# Side-chain replacements in a minibinder against tRNA (guanine-N(7)-)-methyltransferase

The target is tRNA (guanine-N(7)-)-methyltransferase from a Rhodobacterales bacterium.

Target sequence: MTEEGKQHKIFGRRKGKSLSNLQKEYFKNYINDFSIFKTNDHGALNLRKINPKELFDGIEDIRLEIGFGMGDFLFEKALAHPNVGFVGCEVFENGVASLLAKIIKFRISNIRIHFGNCLDLIHNFNCLTLNKIYILFPDPWPKNKHKKRRFFNENNSTYLCSLLKKNGTILIATDIEDYANQILGIMQSKDDFNYIDSNFFQTEKKIKKNLDTKYQQKALKFGRKINYLNFKKND

Starting binder: SLEDLLSEEEKEFVEVNERLQRQFLKYERELKKSGASEEEIQKRLRKARKEMLEILYERFPGLSFAPGFKEEIEAG

Every structure and binding effect here comes from computed models of the complex, with nothing measured.

## Round 1: L53I

With L53I assessed, the binder is predicted to perform like the starting design, which remains the incumbent. Leucine and isoleucine both reach from binder helix 2 to target A80, so this contact seems indifferent to where the side chain branches.

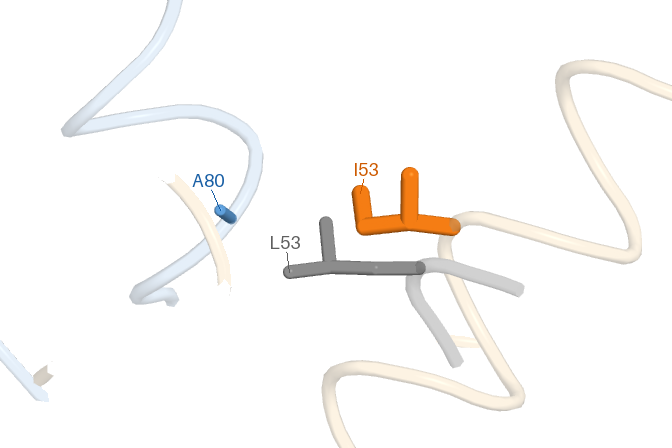
L53I beside target A80, with the old side chain gray, the new one orange and target residues blue. In every panel, a dashed line is a polar contact in that particular model; the text follows the consensus of the predictions, so the two can differ.

## Round 2: L25N

The predicted outcome of L25N is a large loss of binding. On binder helix 1, L25 lies against target P82 and N83, whereas the variant cannot be placed reliably. A polar amide is probably a poor partner for proline's nonpolar ring.

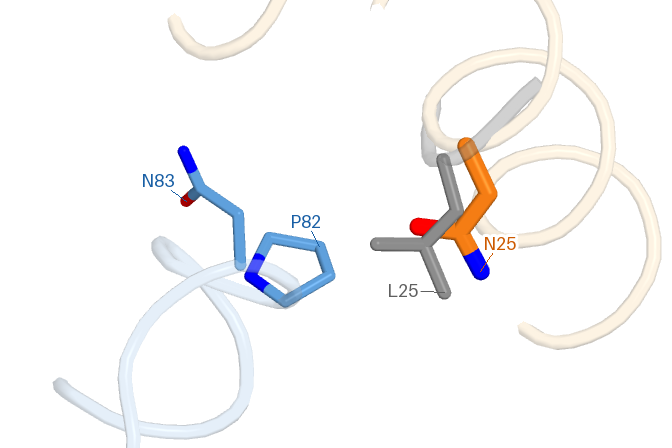
L25N laid onto the incumbent's pose, near target P82 and N83.

## Round 3: M52I

With M52I installed, expect an equivalent binder. This helix 2 position gives up its contact with target A80, and binder E72 stops resting against target K77. Both contacts look dispensable, but without a gain the incumbent keeps methionine.

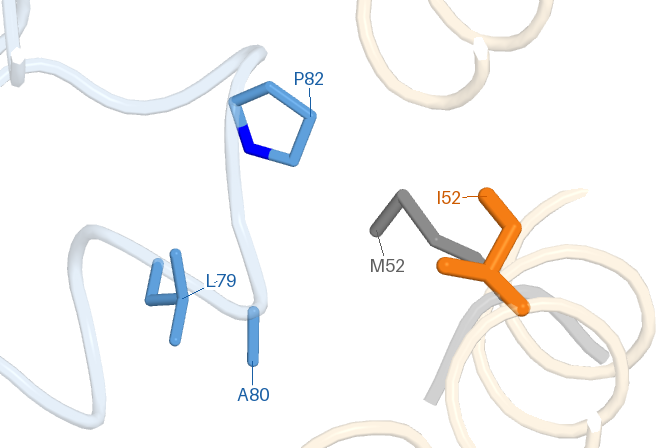
M52I with target L79, A80 and P82.

## Round 4: F13V

The computed effect of F13V is unfavorable for binding. Binder F13, on helix 1, meets target L79 and F106, and with valine the docking becomes uncertain. Valine is also hydrophobic but is presumably too short to span that pair.

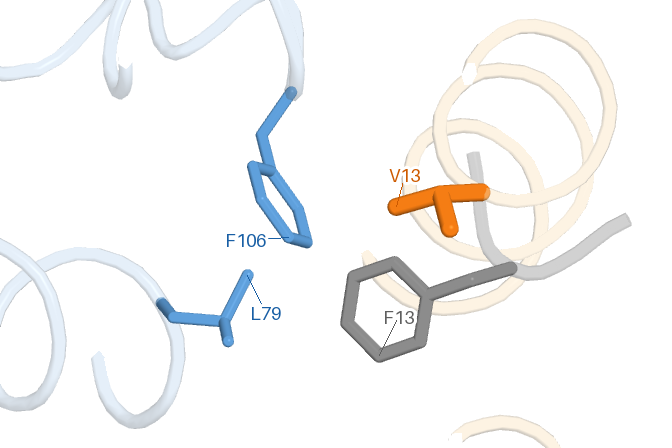
F13V with target L79 and F106.

## Round 5: R49M+F65R

R49M+F65R in the binder sharply weakens predicted binding. Binder R49 on helix 2 touches target A80 and hydrogen-bonds to H81, while binder F65 on helix 3 lies against target F75 and E76. The variant has no dependable placement. The lost hydrogen-bond donor, the new charge beside an aromatic ring, or both could be responsible.

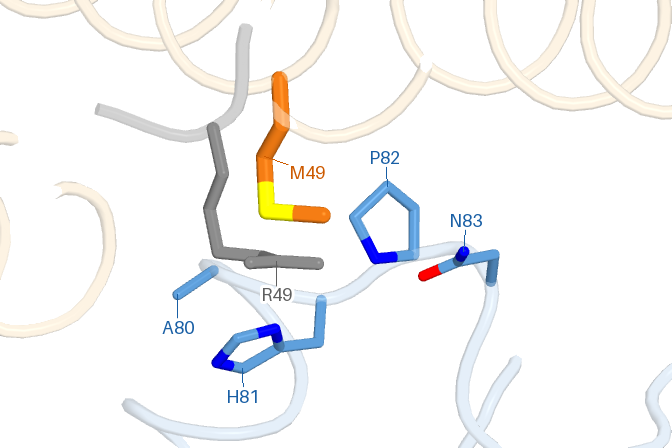
R49M with target A80, H81, P82 and N83.

## Round 6: F24T+F69K

Assessed together, F24T+F69K fall far short of the incumbent in prediction. Binder F24 on helix 1 covers target P82, while binder F69 on helix 3 has no consistent target partner. No convincing complex emerges without the two rings. Threonine may cover the proline poorly, or lysine may disturb the binder's own fold.

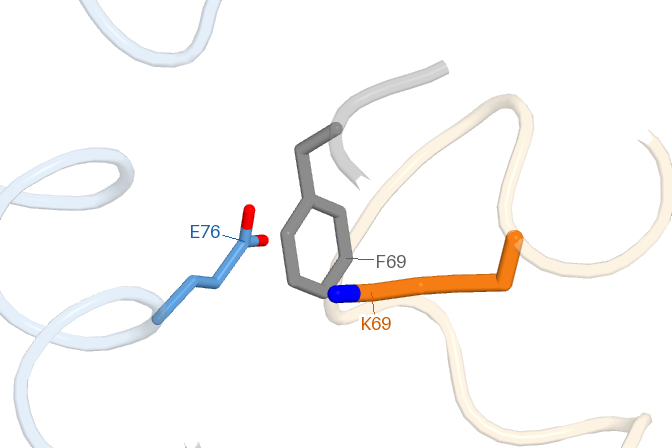
F69K laid onto the incumbent's pose, near target E76.

## Round 7: Q21A

The outcome of Q21A is a large predicted gain in binding, making this the new incumbent. On binder helix 1, glutamine hydrogen-bonds to the backbone of target L79 and touches P82. Alanine keeps only the proline contact.

The binder also shifts. Its F65 leaves target E76 and meets target F106, its backbone hydrogen bond to target E76 passes from A66 to G68, and its E72 loses a backbone hydrogen bond to target K77. The smaller side chain plausibly permits a better overall fit, worth more than the bonds surrendered.

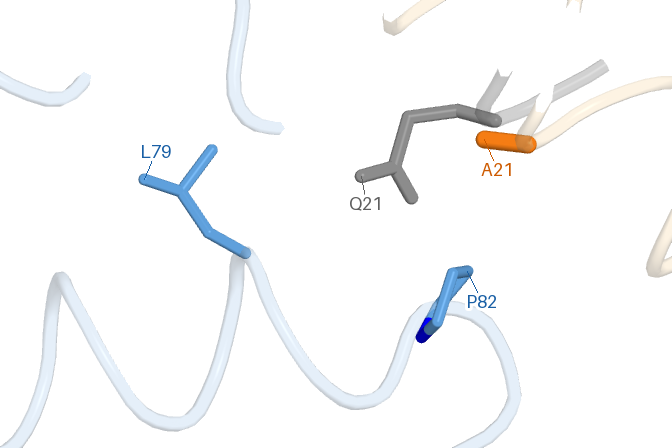
Q21A with target L79 and P82.

## Round 8: F13A+F65Y

With F13A+F65Y installed on the new incumbent, the model gives an inferior binder in a shifted pose. Binder A13 still touches target F106 but no longer reaches L79. Binder Y65 trades the contact with target F106 for a backbone hydrogen bond to target E76. Reduced hydrophobic coverage would fit the F13V result, though neither replacement is isolated here.

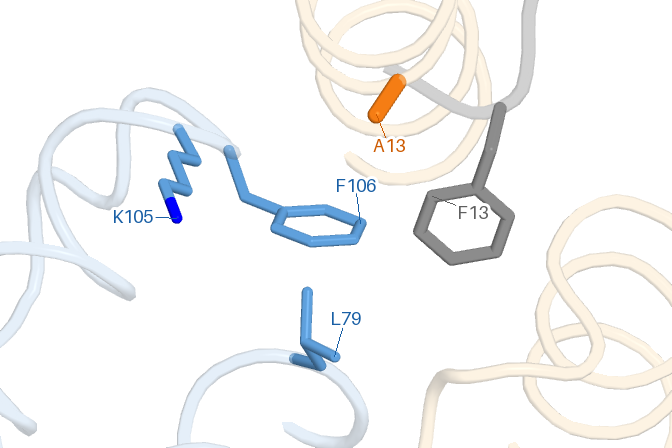
F13A with target L79, K105 and F106.

## Round 9: E10M+F65Y

For E10M+F65Y, the computed effect is strongly unfavorable. Binder E10, on helix 1, and F65 both touch target F106 in the incumbent, and the variant finds no trustworthy pose. Tyrosine's hydroxyl may suit this nonpolar patch badly, but both designs containing it carry a second change.

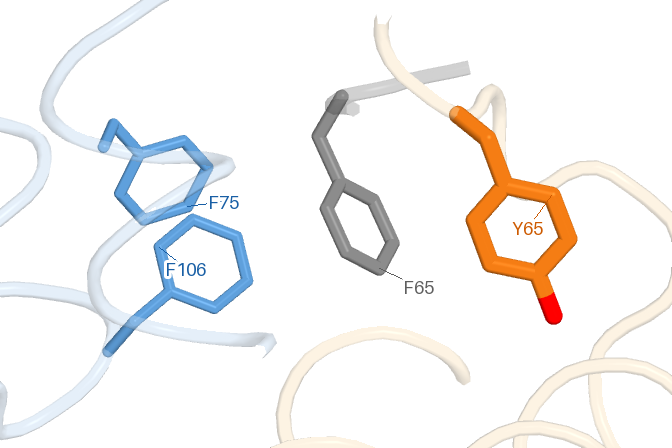
F65Y laid onto the incumbent's pose, near target F75 and F106.

## Round 10: L2F+A21Q

L2F+A21Q greatly weakens modelled binding. In the binder's N-terminal loop, L2 touches target Y26, Y30 and I104, and phenylalanine drops Y30. Binder Q21 regains its hydrogen bond to the target L79 backbone, but the pose shifts and binder F65 leaves target F106. This mirrors round 7 and casts suspicion on glutamine, although L2F may contribute.

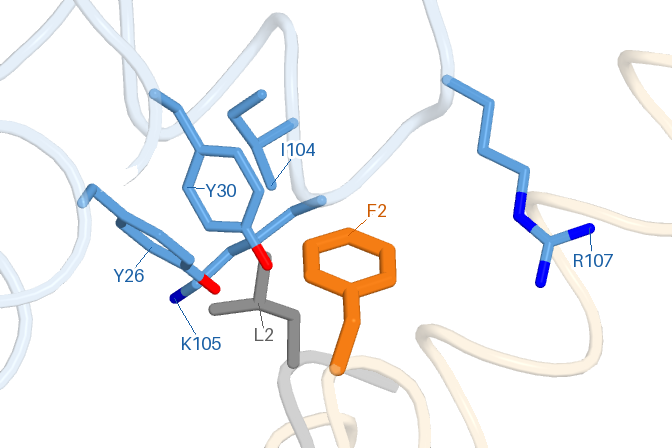
L2F with target Y26, Y30, I104, K105 and R107.

## Round 11: L2W+G76Y

On assessment, L2W+G76Y is predicted to underperform the incumbent badly. Of leucine's target partners, binder W2 retains only Y26. At the binder's C-terminus, G76 grazes target R63 and H81, and tyrosine merely brushes H81. Hydrogen bonds from binder R49 to target A80 and from binder G68 to target E76 also disappear. Bulk at either end may unsettle the fit.

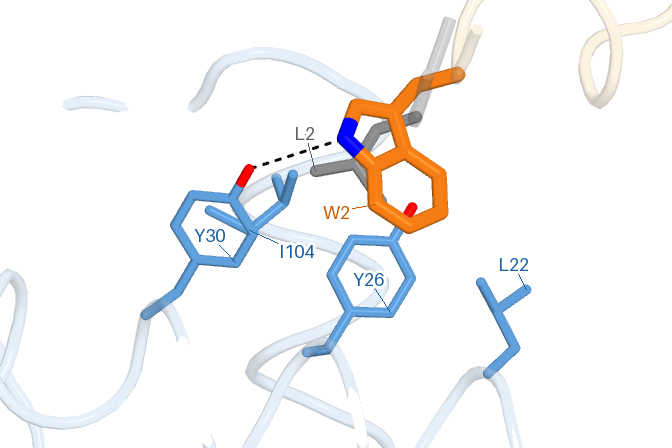
L2W with target L22, Y26, Y30 and I104.

## Round 12: V14F+F65G

The expected outcome of V14F+F65G is a large loss of binding. Binder V14 on helix 1 nestles against target F106 and R107, with binder F65 also meeting F106. The variant's placement is unreliable. Crowding at position 14 is one possible cause, and another is glycine removing a ring and loosening helix 3.

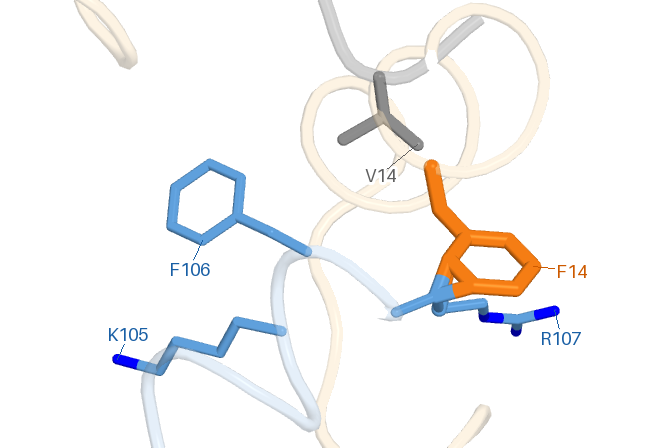
V14F with target K105, F106 and R107.

## Round 13: E18P

With E18P installed, the prediction is a far inferior binder. Binder E18 forms a salt bridge with target R107, while the proline variant has no credible docking. Proline removes the charge and probably distorts helix 1, so this says little about the salt bridge's value alone.

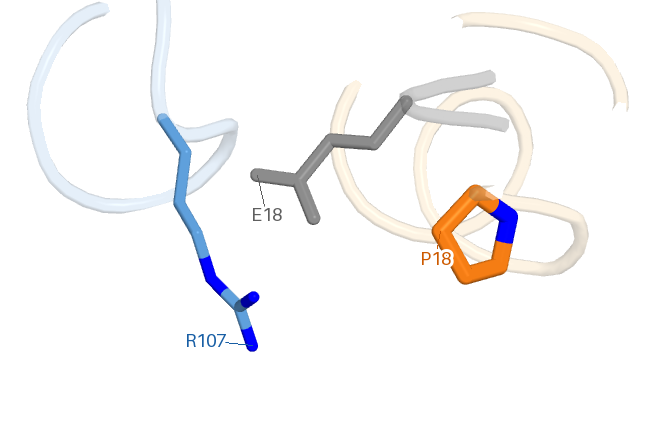
E18P laid onto the incumbent's pose, near target R107.

## Round 14: N17S+E28R

The modelled effect of N17S+E28R is highly unfavorable. Along binder helix 1, N17 only skims target L79, while E28 lies against target N83 and hydrogen-bonds to it. The variant settles into no clear pose. Swapping a hydrogen-bond acceptor for a long cation could explain this, but serine cannot be excluded.

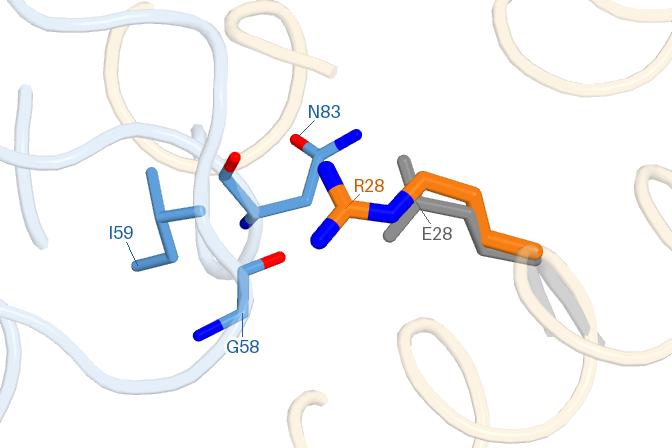
E28R laid onto the incumbent's pose, near target G58, I59 and N83.

## Round 15: N17Y

N17Y in the binder strengthens predicted binding and joins Q21A in the incumbent. Where asparagine hardly reaches target L79, tyrosine rests against it and hydrogen-bonds to its backbone. The longer aromatic side chain apparently covers the leucine while supplying the kind of bond that binder Q21 once made.

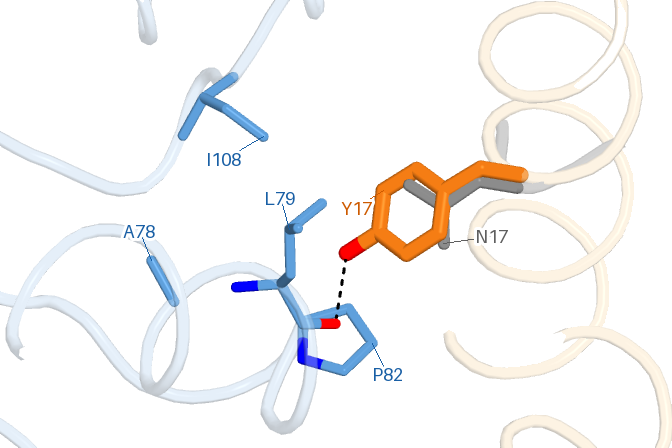
N17Y with target A78, L79, P82 and I108.

## Round 16: L53A

Assessed against this incumbent, L53A is predicted to perform far worse. Binder position 53 loses hold of target A80, and binder R49 loses its hydrogen bond to that residue's backbone. Binder I73 picks up an A80 contact without rescuing the design. Since isoleucine is tolerated in round 1, the position likely needs hydrophobic bulk.

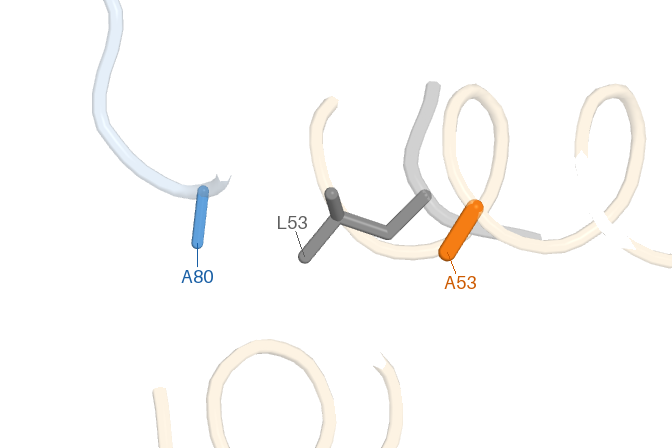
L53A beside target A80.

## Round 17: G68A+G76D

The computed outcome of G68A+G76D is a gain in binding, and both replacements are kept. On binder helix 3, G68 makes a backbone hydrogen bond to target E76, whereas A68 sits against that residue. Binder F65 adds contacts with target E76 and L79, while binder E18 keeps only its salt bridge to target R107.

Binder position 76 has no stable target contact before or after. Alanine may steady the helix, but its share cannot be separated from the aspartate's.

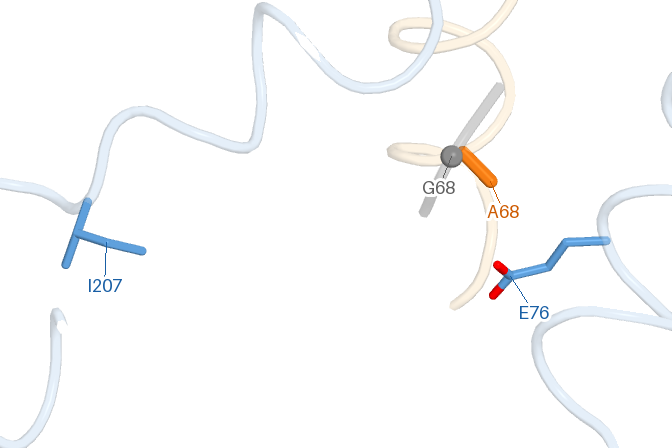
G68A with target E76 and I207.

## The resulting design

The best design carries N17Y+Q21A+G68A+G76D. It is predicted to bind far better than the start, with a confidently modelled interface.

Final sequence: SLEDLLSEEEKEFVEVYERLARQFLKYERELKKSGASEEEIQKRLRKARKEMLEILYERFPGLSFAPAFKEEIEAD

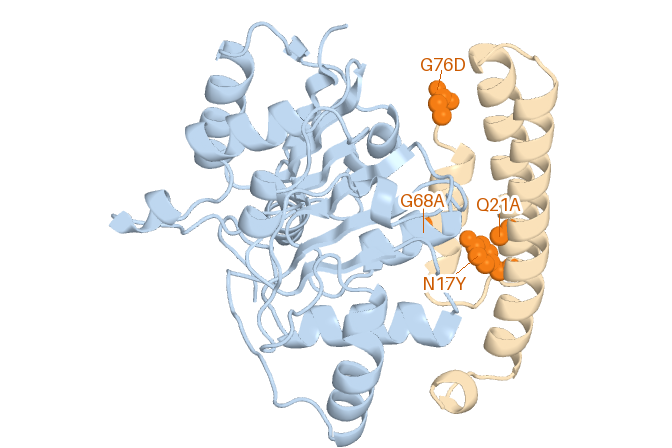
The final complex, with the target pale blue, the binder pale orange and side chains that differ from the start as orange spheres.

## What this target wants from a binder

The predictions favor hydrophobic coverage of target F75, L79 and F106, supplied by binder F13, V14 and F65, plus a tyrosine at 17 that also bonds to the L79 backbone. Around target P82, they favor a small alanine at binder position 21 alongside the larger F24 and L25. Facing target A80, binder position 53 takes leucine or isoleucine.

The best model also keeps polar pairings from binder E18, E28 and R49 to target R107, N83 and H81, respectively. Binder A68 and D76 are favored as a pair.

In the binder, the predictions argue against glutamine at 21, smaller side chains at 13 or 53, asparagine at 25 and proline at 18. Replacing F65, enlarging the terminal residues or altering V14, F24, E28 or R49 also looks risky, though that evidence comes only from paired replacements.